# Mutations in a minibinder against an HDIG domain-containing metalloprotein

A phenylalanine marked the binding site on this HDIG domain-containing metalloprotein from Peptostreptococcaceae, meeting both helices of a 92-residue minibinder. Every structure and binding outcome described here came from computation, not experiment.

Target sequence: MSNYLNTYIEEGINKLHVLKLGTFLHDIGKPDSMTLDETGRVHFTNHEKIGAQIIDNMGIKLELSTETYRLISKYVRYHMILLSLYKKNDLSRKELINVFNLVDEDTIGVIMLGYADIVSTVKLLGKSGEVSVLKTYMEYILTNYLYKSNYTHV

Starting binder: SDEREEILEILPELIEEFEELKIINKKLFKKFSKKVKKLVKKYKSKDGDDDDKEKLPKKLSKLYEKFEKKVLAVVLKLLVEEEEKEEERRRR

The predicted pose of the binder on its target:
């Protein structure tokens, strides 16, 4: 198992467990089927931030450690990074440094979540769509993260 | 060996789990969103009695509590399943 995914953040909970919870919970603030209205309807503006706030409240109710629910919240907040880079067609050194500084040690988890989210969505829609470019983006980001000693981000 | 290769090896399994979780999420969110839309529409249309308008926040809160309980039940089930997988690995 990867060293990142096998990192325990509390007893019995490693980053793979948290990633799977993030996978399930990332839709909790995401507007994929609802219209937002301020008069009591579910809000989807800033859905990443709203989802993260919901996760923080749930973590308290489940008596999860602060480290655990904050990591879930981090995954939810940043799960769109891979798609954003893909849409901008921007894998420049400067942009990668910005991403690595933003999500730091959790770059692996955030990029894995973003990739799996898009691919599973494509598969559920019955599309044989081409995700090969997205896989190339993910692999390039992961490779550059793992050899990030070539980047300055003190 | 390489961290990158281990990540790439687990991705197909993770994608399959994502598909299953998305089906569950779509059912939960779709049911919840339909109930919210119907409830808000009922109280915003021409049934605007003052007592009915005051009831909307309480009814939305109860509906959200029910949704939250269903989400928590799925979260607890996922945590229990991971504990069972760890026990099975330890027995091997």
């Amino acid at each position: 198992m990867s060293n990142y995914l096998n990192t325990y953040i509390e007893e019995g909970i490693n980053k793979l467990h948290v990633l799977k919870l993030g996978t399930f919970l990332h839709d909790i603030g995401k507007p994929d089927s609802m219209t937002l209205d301020e008069t009591g309807r579910v809000h989807f503006t800033n859905h990443e931030k709203i989802g993260a706030q919901i996760i923080d409240n749930m973590g308290i109710k489940l008596e999860l450690s602060t480290e655990t629910y904050r990591l879930i919240s981090k995954y939810v907040r940043y799960h769109m990074i891979l798609l954003s880079l893909y849409k901008k067609n921007d894998l420049s050194r400067k942009e990668l440094i910005n991403v690595f500084n933003l999500v730091d040690e959790d770059t692996i988890g955030v990029i894995m979540l973003g990739y799996a989210d898009i691919v599973s969505t494509v598969k559920l829609l019955g599309k044989s769509g081409e995700v090969s470019v997205l896989k190339t983006y993910m692999e390039y980001i992961l490779t550059n993260y793992l050899y990030k000693s070539n980047y300055t981000h003190v | 060996s390489d961290e990158r290769e281990e990540i790439l090896e687990i991705l197909p399994e993770l994608i399959e789990e994502f598909e299953e979780l998305k089906i569950i999420n779509k059912k939960l969110f779709k049911k919840f969103s339909k109930k919210v839309k119907k409830l808000v529409k009922k109280y915003k249309s021409k049934d605007g009695d003052d007592d009915d308008k005051e009831k909307l926040p309480k009814k939305l809160s109860k509906l959200y509590e029910k949704f939250e309980k269903k989400v928590l039940a799925v979260v607890l089930k996922l945590l229990v399943e991971e504990e069972e997988k760890e026990e099975e690995r330890r027995r091997r």

That phenylalanine was target F24. Each mutant was built on the running best, initially the starting binder, and compared with it. Mutated positions belong to the binder, and their contact partners to the target.

## E3→R and S33→K

E3→R with S33→K was disfavored by the calculation. Early in the first helix, E3 had hydrogen-bonded to target S2 and the backbone of N3 and Y4, whereas arginine only grazed L146. Those lost bonds probably outweighed the new packing of K33 against target M34.

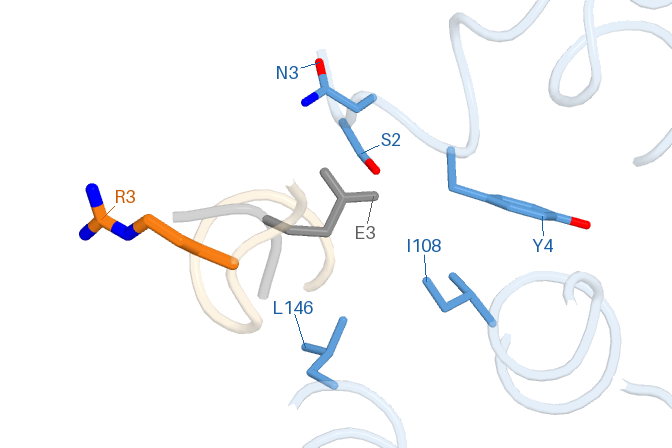
E3→R near target S2, N3, Y4 and L146, with the old side chain gray, the new one orange and target residues blue. Here and below, any dashes link polar atoms that lie close in one sampled model; the discussion ignores those that don't recur across predictions.

## V36→A and V75→Q

V36→A and V75→Q gave a predicted loss. Position 36 had no stable contact either way. In the second helix, glutamine at 75 bonded to the backbone of target F24 but gave up L62, suggesting that a polar amide suited this hydrophobic patch poorly.

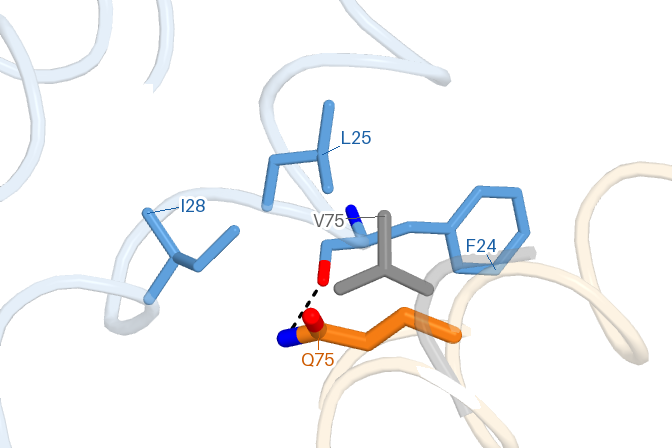
V75→Q near target F24, L25 and I28, with the old binder overlaid on the new pose.

## K22→S and V71→M

Predicted affinity decreased sharply with K22→S and V71→M. The complex could not be modelled reliably. Serine was presumably too short and lacked the charge to replace the salt bridge from K22 to target D117, while methionine may have crowded the place of V71 against F24, I28 and M58.

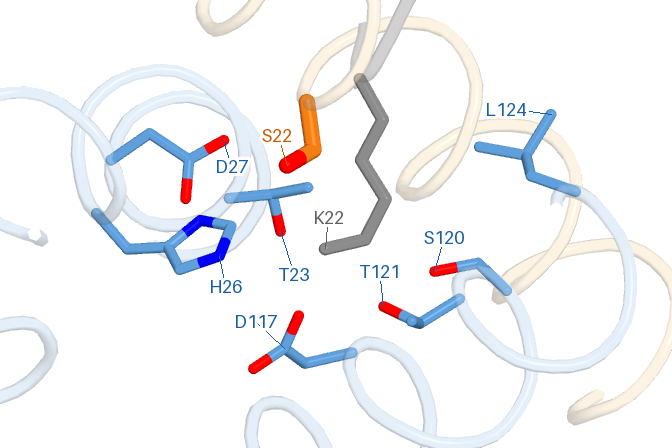
K22→S overlaid on the earlier pose, near target D117, S120, T121 and L124.

## L8→I and E86→R

The calculation disfavored L8→I with E86→R. Isoleucine lay closer against target E139, and arginine traded a hydrogen bond to Y8 for contact with G12. Binder V75 also left target F24 and L62, a possible cost away from either mutation.

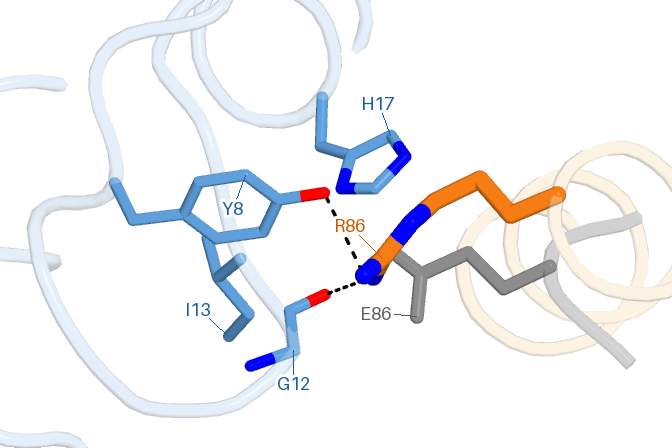
E86→R near target Y8, G12, I13 and H17.

## N25→R and L72→F

N25→R and L72→F were predicted to stabilize the complex. Arginine kept the hydrogen bond to the target F24 backbone, added one to the T23 backbone and reached D27 and I28, plausibly through its greater length. F72 retained M58 and exchanged L62 for K61. The mutant became the running best.

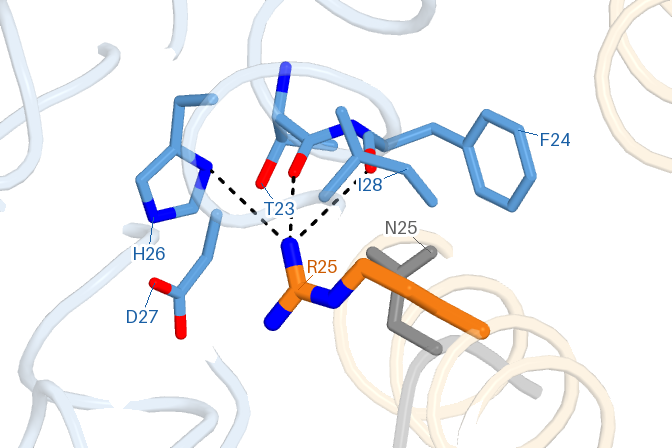
N25→R near target T23, F24, D27 and I28.

## L11→F and F67→V

A large predicted loss followed L11→F and F67→V. No reliable binding mode emerged. L11 had nestled among target M112, Y115 and M138, where a rigid ring may not have fitted, and valine may have been too short to replace F67 against I28.

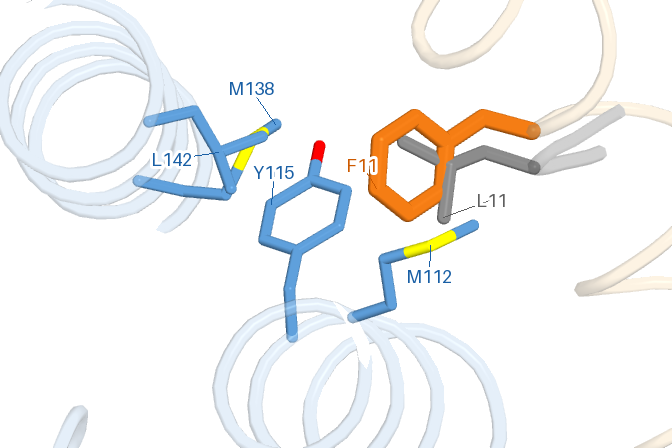
L11→F near target M112, Y115 and M138.

## E3→D and E17→K

Predicted affinity decreased with E3→D and E17→K. Aspartate kept the charge at position 3 but lost the hydrogen bonds, apparently lacking the reach. Lysine at 17 removed a salt bridge to target K20, replacing its acidic partner with a like charge.

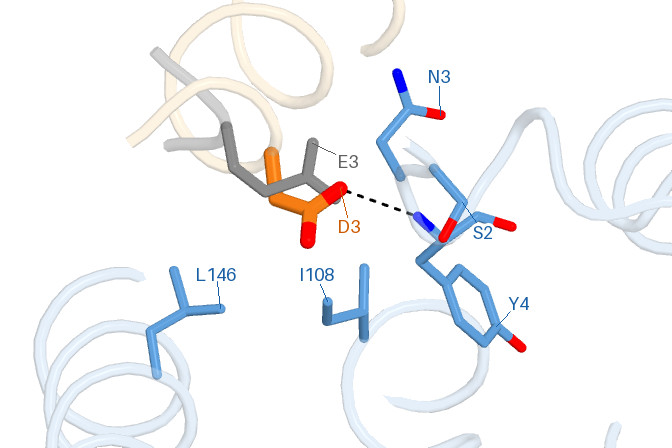
E3→D near target S2, N3, Y4 and L146.

## E19→V and F29→V

E19→V with F29→V was favored by the calculation. V19 still rested against target S120 and K123, while binder E16 took over the salt bridge to K123, which may have made the old glutamate dispensable. V29 kept target P31 and exchanged G29 for I28. Both mutations joined the running best.

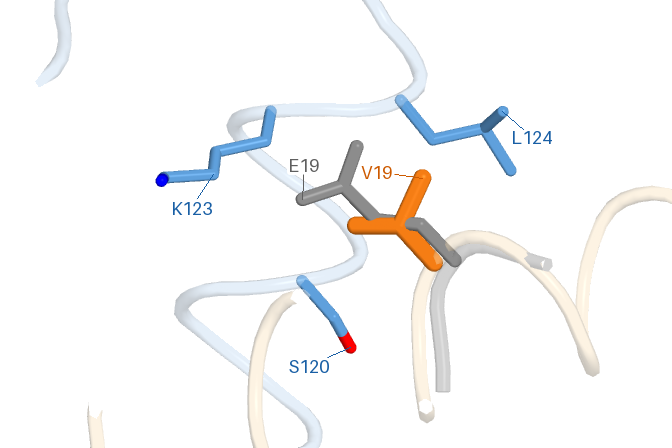
E19→V near target S120, K123 and L124.

## I15→W and V71→F

I15→W and V71→F were predicted to destabilize the complex strongly. Tryptophan kept most neighbors of the isoleucine, including target A116 and V119, and F71 still met I28. However, binder R25 lost its bonds to the target backbone, suggesting that the added bulk shifted the helices.

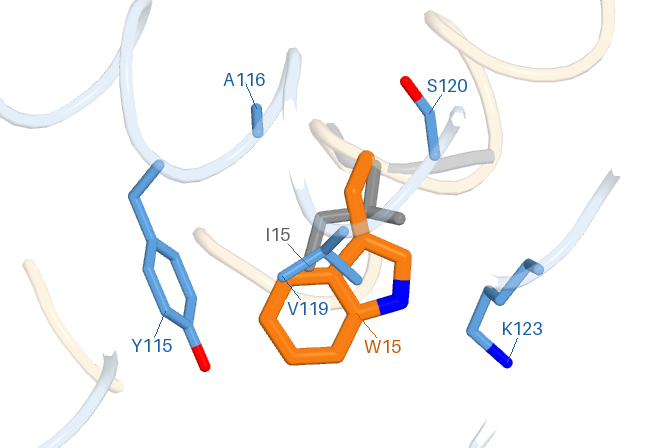
I15→W near target Y115, A116, V119 and K123.

## E6→M and P57→N

Predicted affinity was essentially unchanged by E6→M and P57→N. Methionine lay against target M1 and S2 as glutamate had, and asparagine gave up only a glancing contact with G40. The running best was retained.

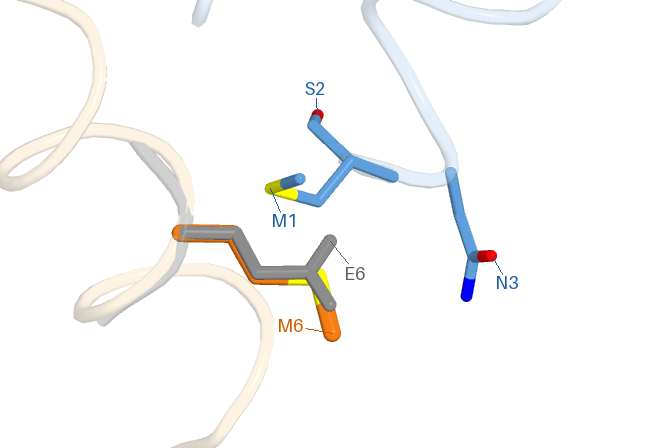
E6→M near target M1, S2 and N3.

## K44→E and E86→Y

The calculation was indifferent to K44→E with E86→Y, and neither was kept. Position 44 stayed clear of the target with either charge. Position 86 by now only skimmed Y8, as did the tyrosine, so little appeared to be at stake.

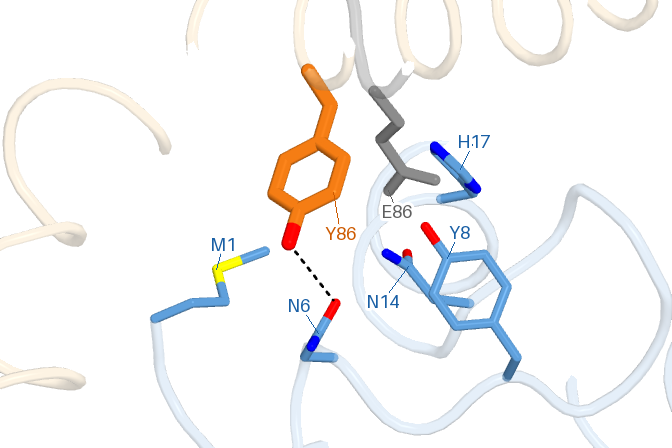
E86→Y near target N6 and Y8.

## E17→S and E68→D

E17→S and E68→D produced a predicted loss. Serine could not form the salt bridge to target K20. Aspartate at 68 lost both the bridge to K61 and the hydrogen bond to N57, suggesting that length mattered as well as charge.

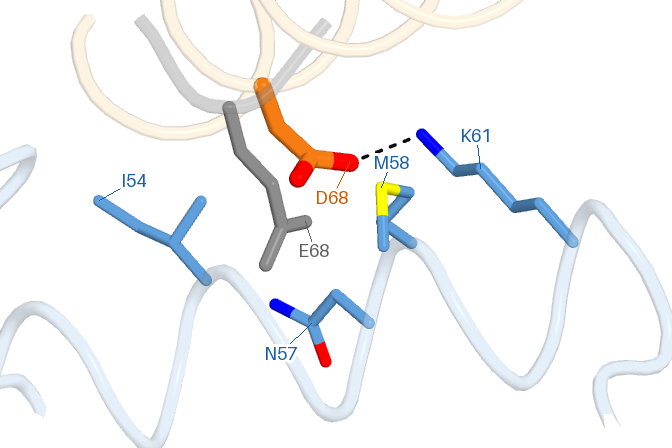
E68→D near target I54, N57 and K61.

## F18→A and F72→K

F18→A with F72→K left predicted affinity about level, and the pair was not adopted. Alanine kept target T23 but lost K20, L113 and A116. K72 lay along M58 and L62 but brought a like charge near K61. A new salt bridge from binder E13 to target K20 may have offset these costs.

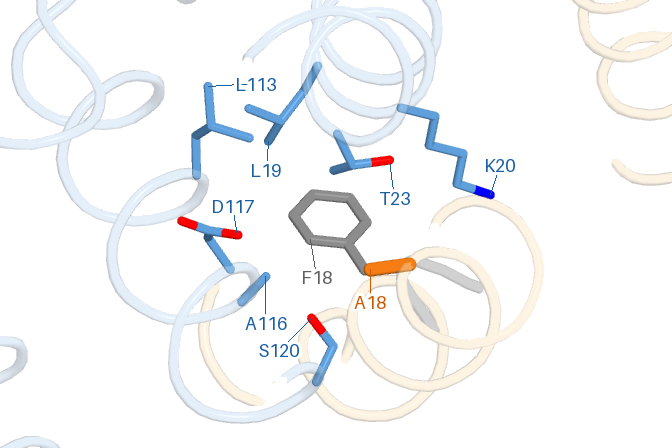
F18→A near target K20, T23, L113 and A116.

## L21→I and L28→Y

The calculation strongly disfavored L21→I with L28→Y. Isoleucine moved from target K20 to T23 and F24, and tyrosine found no lasting partner. Binder R25 lost its hold on target T23, D27 and I28, perhaps because its altered neighbors disturbed the fit.

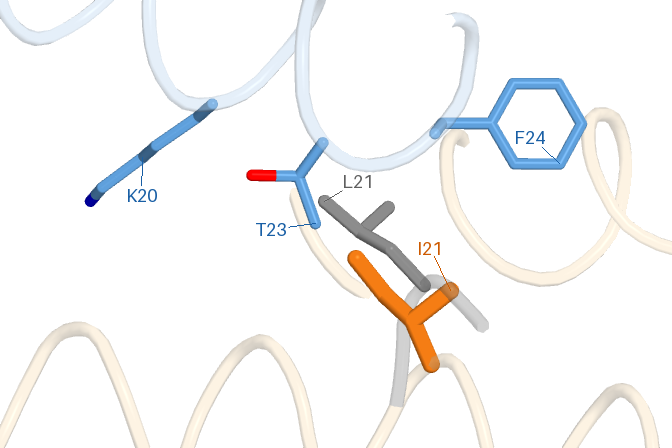
L21→I near target K20, T23 and F24.

## E3→Y and E16→Y

Predicted affinity fell steeply with E3→Y and E16→Y. Y3 still touched target N3 and L146 but made no backbone hydrogen bonds, and Y16 lost the salt bridge to K123. Aromatic bulk apparently could not substitute for these carboxylates.

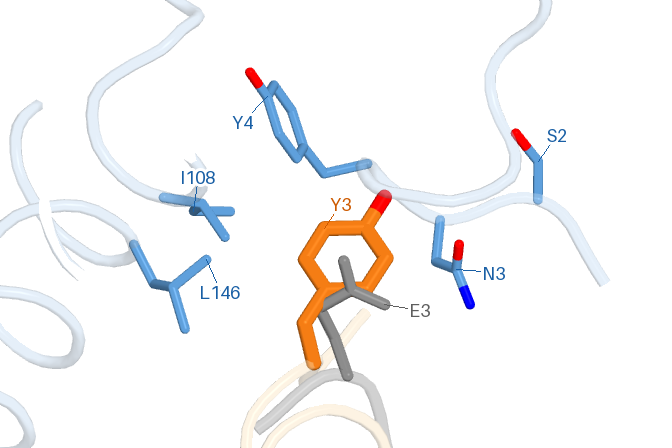
E3→Y near target S2, N3, Y4 and L146.

## L21→D and Y64→N

L21→D and Y64→N were predicted to destabilize the complex. Aspartate placed a charge against target T23 and F24, while N64 exchanged packing on Q53 and I54 for a hydrogen bond to D32. As in the L21→I mutant, binder R25 loosened its grip, a possible shared cause.

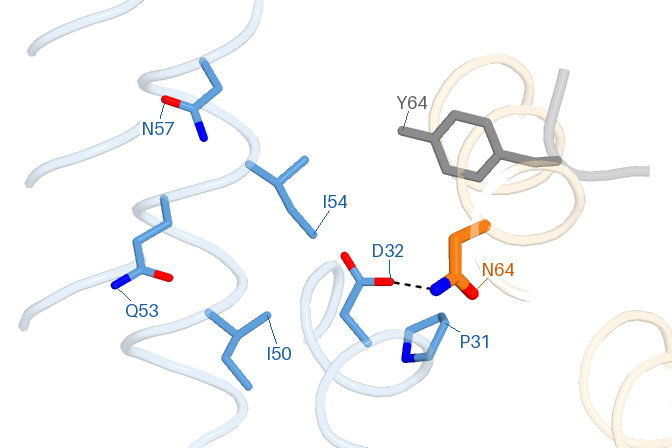
Y64→N near target D32, Q53 and I54.

## K22→G and S33→N

K22→G with S33→N brought a large predicted loss. Glycine removed the salt bridge to target D117 and hydrogen bonds to S120 and T121, and it also tends to weaken helices. N33 lost the bond that serine had made to D32.

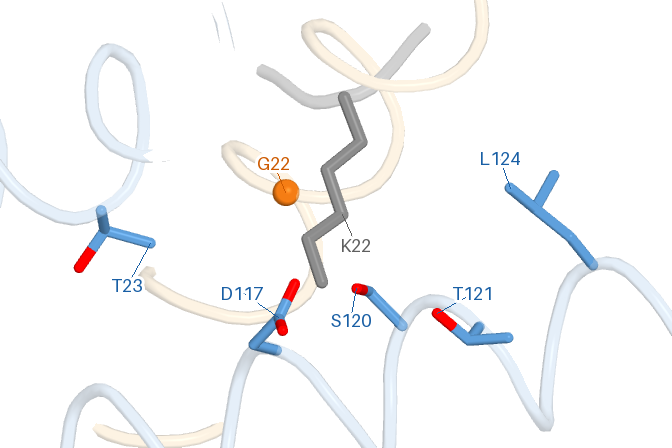
K22→G near target D117, S120 and T121.

## I7→L and F18→A

Predicted affinity increased with I7→L and F18→A. Leucine kept target I108 and M112 and additionally reached S2 and L5. A18 again touched only T23, and binder E13 again paired with target K20. Since F18→A had appeared in a neutral mutant, leucine plausibly contributed, although neither was tested alone. Both were kept.

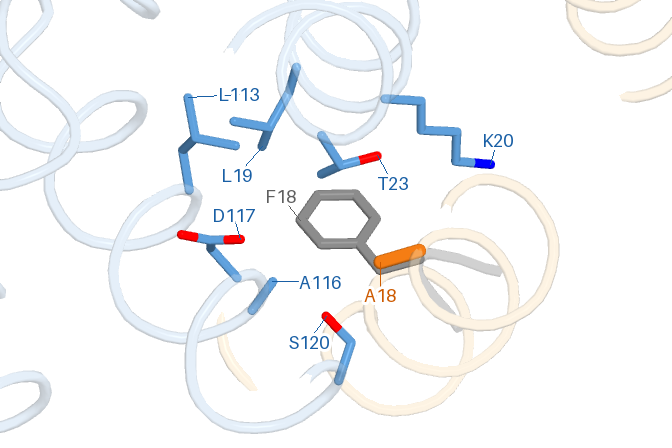
F18→A near target K20, T23, L113 and A116.

## The resulting design

The best design overall carried I7→L, F18→A, E19→V, N25→R, F29→V and L72→F. It showed a large predicted gain over the start, with a confidently modelled interface.

Final binder: SDEREELLEILPELIEEAVELKIIRKKLVKKFSKKVKKLVKKYKSKDGDDDDKEKLPKKLSKLYEKFEKKVFAVVLKLLVEEEEKEEERRRR

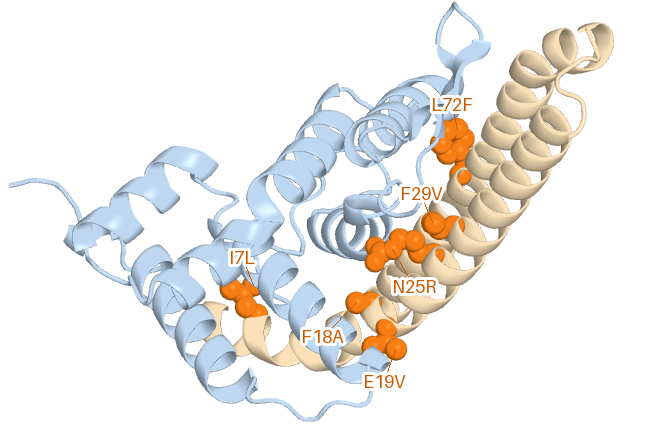
The final complex, with the target pale blue, the binder pale orange and mutated side chains as orange spheres.

## What the target wants from a binder

Because mutations came in pairs, individual preferences remained inferences. The predictions favored medium-sized aliphatic residues along the binder's first helix: L7, L11 and I15 against the target surface formed by I108, M112, Y115 and V119. Around target F24 and I28, they favored binder L21, V71 and V75, flanked by aromatic Y64 and F67. Small side chains sufficed at binder positions 18, 19 and 29.

The favored polar residues were long enough to reach specific partners. Binder E3 bonded to the target's N-terminal backbone, K22 to D117 and T121, and R25 to the backbone of T23 and F24. Binder E16, E17 and E68 paired with target K123, K20 and K61, respectively.

The predictions argued against replacing binder E3 or K22, shortening E17 or E68, enlarging positions 11, 15 or 71, and placing polar groups at 21 or 75. Peripheral positions 6, 44 and 57 appeared tolerant of the substitutions tried.